A binder for this site has to cover large nonpolar side chains on a helical surface while accommodating the hydroxyl and charged groups around them. The target is a pentatricopeptide repeat-containing protein from flowering plants (Mesangiospermae), and the starting design is a 64-residue minibinder that meets it with two helices. All structures and outcomes here are computed predictions, plausible but untested by experiment.

Target: MNMSGVVPDTVTMISSLPACSRLAALRQGKEIHQFIIRHGFNSCNTLSNALIDMYGRCGSISKSRRVFDLIPQRDVVSWNVMIAVYGMHGFGMDAVNTFRLMRAMGLKSNSFTFTNLLSACSHSGLIEEGWEYFEMMK

Starting binder: MSLEEKIEEAKEYLRFLKKEYLKAKEIYLKEGGEENEEFFERTGEELKDVSKFYERLVKEKEKE

This is the structural model for those sequences.
């Protein structure tokens, strides 16, 4: 239920951020981000991960990284989204370095991790790294 | 492993992925369900990303 003047729940905000991403509506994405902070939703990984994606698609990788860095307990989705953001902007080595840190933190990679890395390597021309991840996918 | 050998191996794997994608699509269209939808989408994304990597390998070979 969406009632004016009432704090919307996380489901409503999760639904709104993808629209901001698709429309590159950075201003509205920033307003949702400020609302999340003001109402204490910044501990919700699903919202934080959606913010990382929104900022990345709007061209603000630095804001994606700030959101990523402030997540108290990052999950596999957090790492995969940040890797994907780096890859979509041609920062292949940053994607690879993020993956290496993910492993060092003890998180298990999934097939989504490797497809994001492969995409980043393809975009950035990292042939040997990309081949390694291709072999891991098979 | 030479770049040409990588290209051939990636091409072979793409043939396999295309078959898996079509199987996943058929299952989802006939039976529906969240599990089948997720698998269909997953195989499509994998096919897309491996295709991009294959294209990059070919591009790099052309520079040699």

Each round edits the template, the best binder so far. Edited positions belong to the binder, and the residues they contact belong to the target.

## Round 1

The edits are F to L at position 53, R to Q at 56 and E to G at 60. In helix 2, F53 lies against target L118, G130, W131 and F134, R56 hydrogen-bonds to the backbone of S122 and H123, and E60 touches I127. Carrying these edits, the binder is predicted to attach far less firmly. No reliable pose emerges, perhaps because three neighbouring contact residues shrink together.

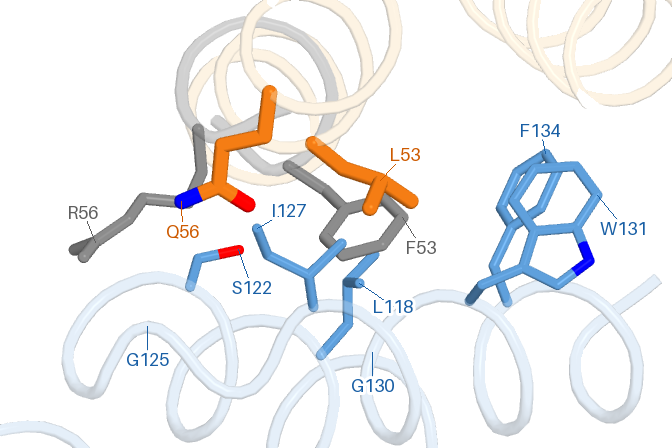
Edits F to L at 53 and R to Q at 56 near target L118, S122 and W131, with old side chains gray, new ones orange and target residues blue. These views use one predicted model apiece and draw its polar contacts as dashes; the text goes by what most predictions agree on, which may be fewer bonds.

## Round 2

Helix 1 takes L to V at position 3 and K to H at 6. L3 grazes target I127, while K6 forms a salt bridge with E128 and touches W131. The variant shows sharply reduced predicted binding. The binder shifts and neither new residue holds a contact, plausibly because the shorter, mostly neutral histidine cannot sustain the bridge.

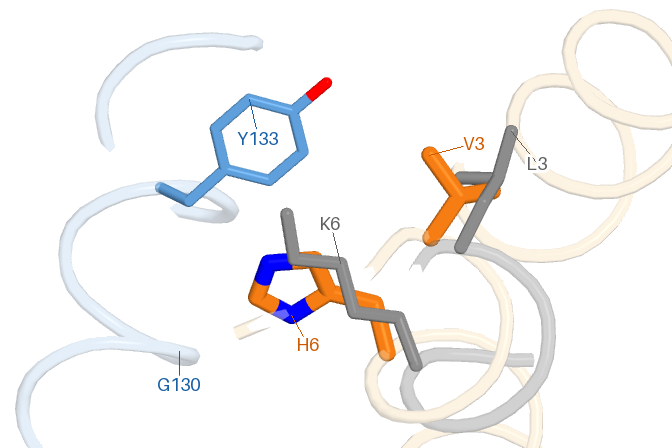
Edits K to H at 6 and L to V at 3 near target G130 and Y133, with the old binder overlaid on the new pose.

## Round 3

This round combines E to M at position 9, R to Q at 56 and E to T at 60. E9 touches target W131 and pairs with K138, while R56 and E60 reach S122, H123 and I127. The edits appear strongly detrimental to modelled binding. Placement becomes uncertain, possibly through losing polar anchors on both helices.

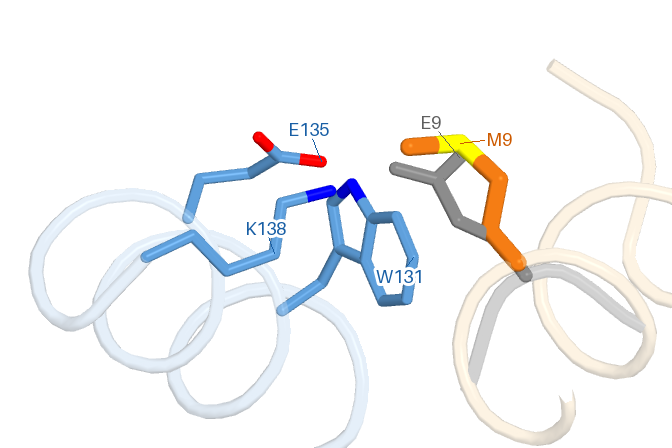
Edit E to M at 9 beside target W131, E135 and K138.

## Round 4

The edits are E to Y at position 9 and Y to W at 13. Both original residues contact target K138, and Y13 also rests on F134. According to the prediction, the variant binds far worse than the template. It has no dependable pose, and the larger rings may fit poorly here.

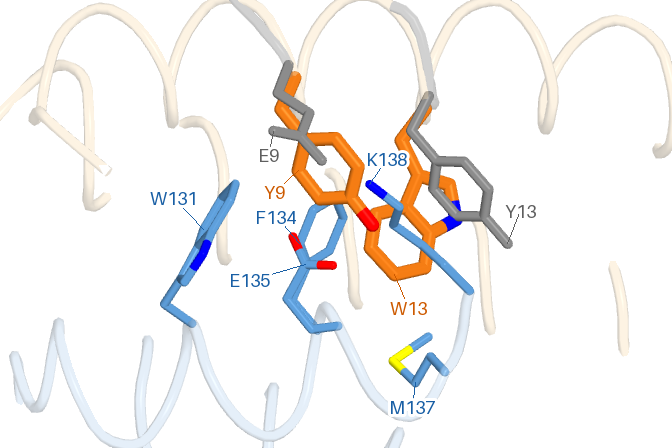
Edits E to Y at 9 and Y to W at 13, overlaid on the earlier pose near target W131, F134 and K138.

## Round 5

Helix 1 receives K to I at position 6, A to I at 10 and Y to M at 13. K6 pairs with target E128, A10 brushes F134, and Y13 meets F134 and K138. The binder is expected to attach much less firmly. Its position is unresolved, and loss of the E128 salt bridge is one possible cause.

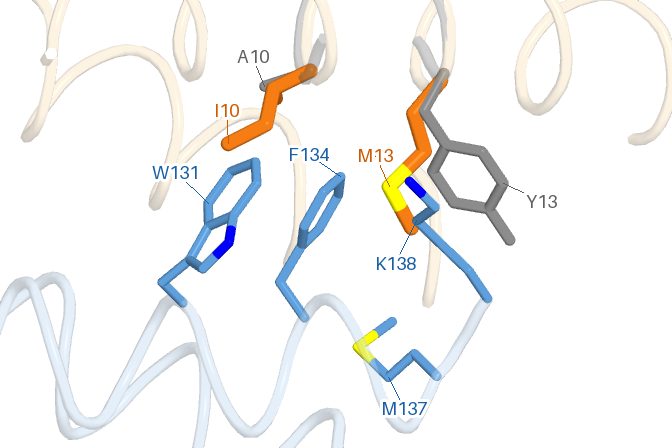
Edits Y to M at 13 and A to I at 10, overlaid on the earlier pose near target W131 and F134.

## Round 6

The edits are F to L at position 53 and L to I at 57. F53 sits among target L118, W131 and F134, and L57 touches I127. The variant shows greatly reduced computed binding. In a shifted pose, L53 contacts L118, C121, S122, I127 and F134, I57 meets W131 and F134, and binder K6 loses its salt bridge. Leucine may be unable to fill the ring's space without displacing the binder.

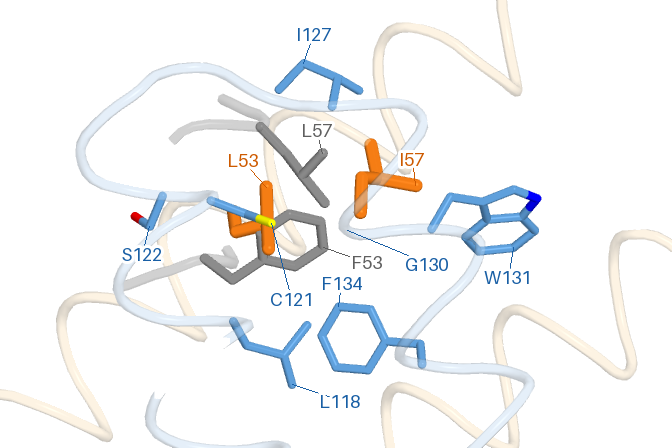
Edits F to L at 53 and L to I at 57 among target L118, I127, W131 and F134.

## Round 7

Helix 2 takes E to M at position 46 and D to L at 49. Both acids touch target T115, and E46 also reaches M137. The pair appears beneficial to predicted binding, and this variant becomes the template. M46 retains M137, while L49 spans T115, L118, S119 and M137, although binder F53 loses its backbone hydrogen bond to target S122. Removing charges from a partly nonpolar patch probably lowers the cost of shedding water, but neither edit is tested alone.

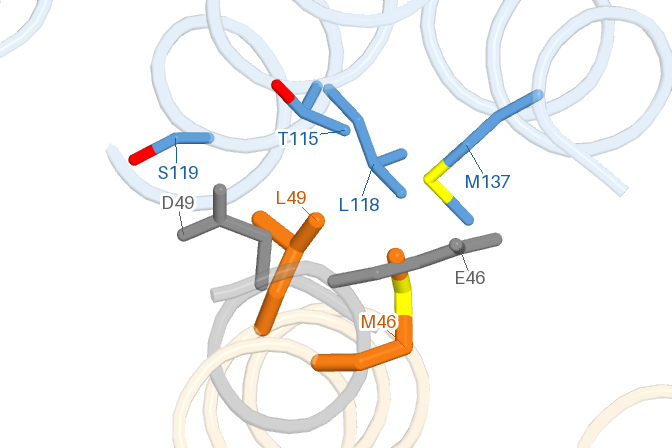
Edits D to L at 49 and E to M at 46 against target T115, L118, S119 and M137.

## Round 8

The edits are M to Q at position 1, F to L at 53 and L to F at 57. All three original residues touch target W131. The variant is predicted to bind far worse than the template. No trustworthy pose results, suggesting that a ring at 57 does not substitute for one at 53.

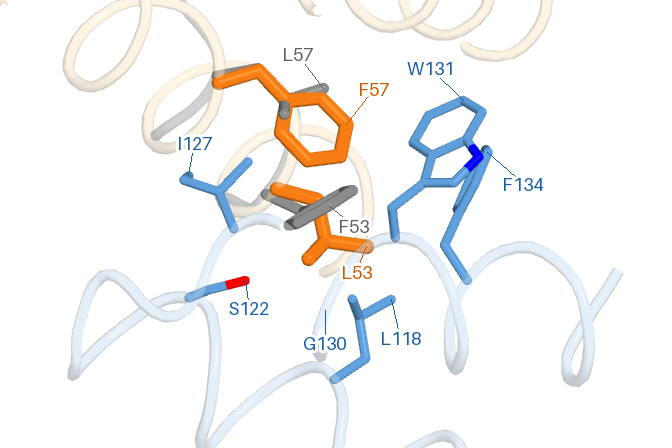
Edits F to L at 53 and L to F at 57, overlaid on the earlier pose near target I127, W131 and F134.

## Round 9

This round makes E to A at position 45, L to S at 49 and K to E at 52. E45 has no stable contact, L49 covers target T115, L118, S119 and M137, and K52 grazes S122. Carrying these edits, the binder is predicted to attach more firmly, and it becomes the template.

A45 lies against target F112 and T115, S49 retains T115 and L118, and E52 hydrogen-bonds to S119. Binder F53 also regains its backbone bond to S122. Smaller side chains may let the helix settle closer, though the three contributions cannot be separated.

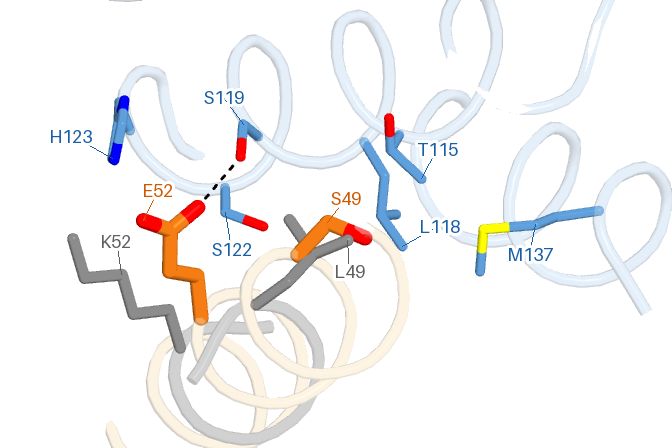
Edits L to S at 49 and K to E at 52 near target T115, L118, S119 and S122.

## Round 10

The edits are M to P at position 1, A to E at 10 and F to L at 53. M1 and F53 contact target W131, and A10 lightly touches F134. The variant shows much weaker modelled binding. It docks differently, with E10 paired to target R100 and no lasting contact from P1 or L53. Weakened packing around W131 may release the original pose.

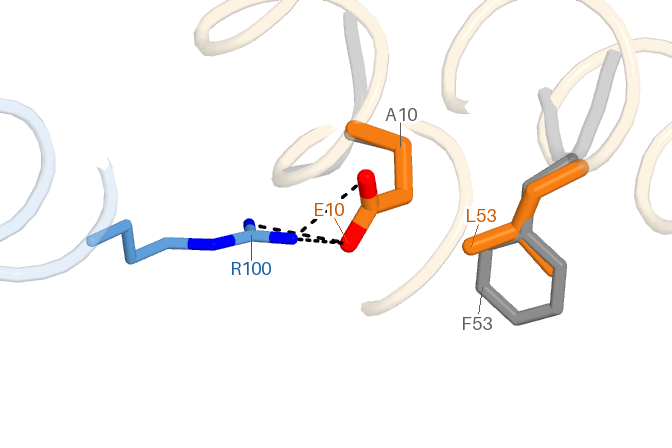
Edits F to L at 53 and A to E at 10 with target R100, the old binder overlaid on the new pose.

## Round 11

The edits are Y to M at position 13, which contacts target F134 and K138, and L to I at 57, which contacts I127. They appear largely inconsequential for predicted binding, and the template stands. M13 keeps both partners, suggesting that a ring is dispensable there, while I57 loses its contact at little apparent cost.

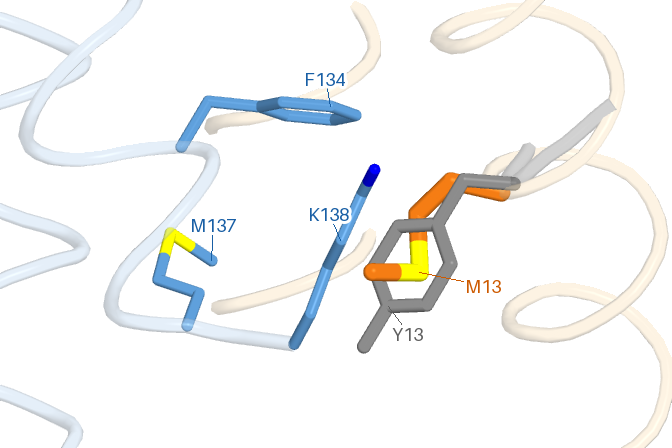
Edit Y to M at 13 beside target F134, M137 and K138.

## Round 12

This round combines Y to I at position 13, E to L at 41 and S to Y at 49. Y13 meets target F134 and K138, E41 brushes F112, and S49 touches T115 and L118. According to the prediction, the variant binds far worse than the template. Its placement is unreliable, and tyrosine may be too bulky where leucine and serine both fit.

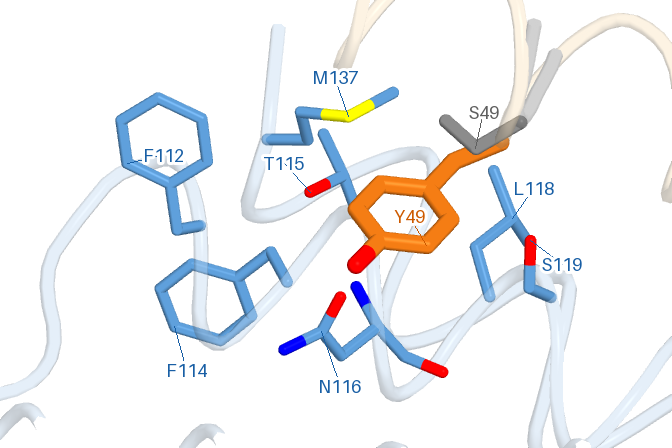
Edit S to Y at 49, overlaid on the earlier pose near target T115, L118 and S119.

## Round 13

The edits are E to D at position 38, which grazes target F112, and R to E at 42, which touches S111. The binder is expected to attach about as firmly as before, so the template stays. D38 makes no stable contact, while E42 hydrogen-bonds to S111 and touches F112. Binder R56 loses its bond to target H123, possibly offsetting that gain.

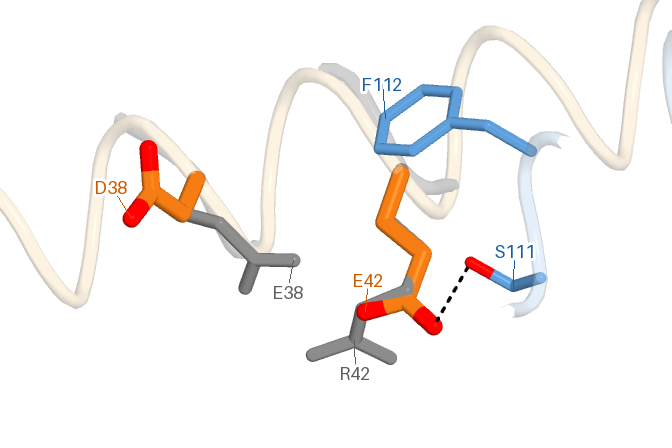
Edits R to E at 42 and E to D at 38 near target S111 and F112.

## Round 14

The edits are A to M at position 10, E to S at 52 and F to Y at 53. A10 brushes target F134, E52 bonds to S119, and F53 occupies the patch around L118 and W131. The variant shows greatly reduced predicted binding. The binder shifts, leaving M10 on W131, S52 without a partner and Y53 on I127 alone. The added hydroxyl may suit the nonpolar patch poorly.

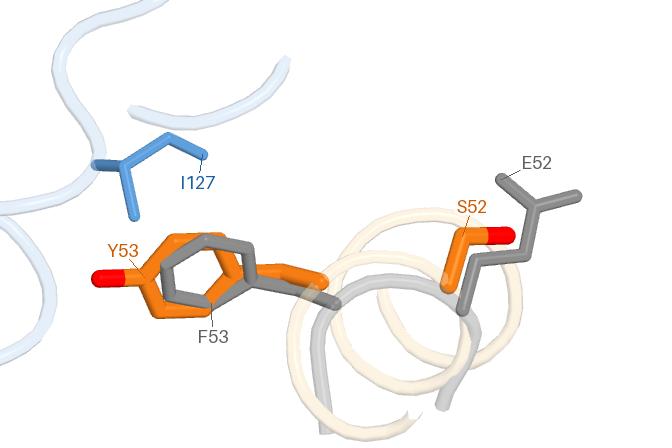
Edits F to Y at 53 and E to S at 52 with target I127, the old binder overlaid on the new pose.

## Round 15

Helix 2 takes R to Y at position 42, E to K at 52 and F to K at 53. The original residues contact target S111, S119 and the W131 patch, respectively. The edits appear highly detrimental to computed binding. No reliable pose is found, probably in part because burying a charge at 53 is costly.

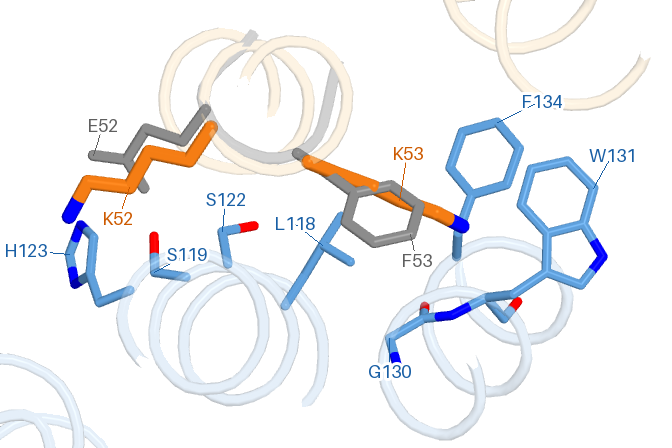
Edits F to K at 53 and E to K at 52, overlaid on the earlier pose near target L118, S119 and W131.

## Round 16

The edits are E to V at position 9 and Y to F at 13. E9 contacts target W131 and K138, and Y13 contacts F134 and K138. The variant is predicted to bind far worse than the template. In a different pose, V9 meets S111, F114 and M137, and F13 takes the patch formerly held by binder F53. A more hydrophobic helix 1 may encourage this competing arrangement.

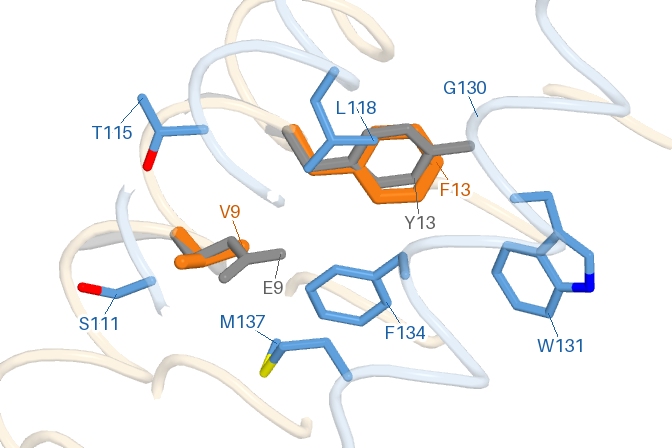
Edits E to V at 9 and Y to F at 13 near target L118, W131 and F134, with the old binder overlaid on the new pose.

## The best design

The round 9 variant is best overall, with better predicted binding than the start. It carries M46 from round 7 together with A45, S49 and E52.

Final binder: MSLEEKIEEAKEYLRFLKKEYLKAKEIYLKEGGEENEEFFERTGAMLKSVSEFYERLVKEKEKE

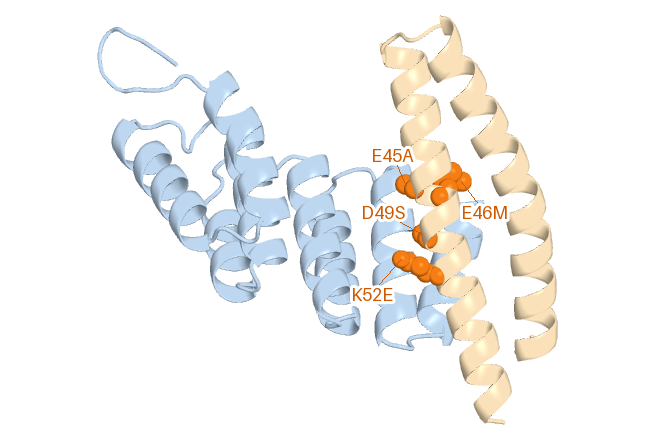
The final complex, with the target pale blue, the binder pale orange and side chains that differ from the start as orange spheres.

## What the target wants

The predictions favor phenylalanine at binder position 53, against target L118, G130, W131 and F134. Around it, they favor binder K6 and E9 paired with target E128 and K138, and binder R56 bonded to the target backbone. Every variant replacing one of these four fares far worse, although each also carries other edits.

Along target F112 to S119, the favored binder combination is small residues at 45 and 49, methionine at 46 and a hydrogen-bonding glutamate at 52. Methionine at 13, glutamate at 42 and isoleucine at 57 seem tolerated. The predictions argue against leucine, tyrosine or lysine at 53, against trading the salt bridges of helix 1 for hydrophobic side chains and, more tentatively, against paired acids at 46 and 49 or a bulky ring at 49.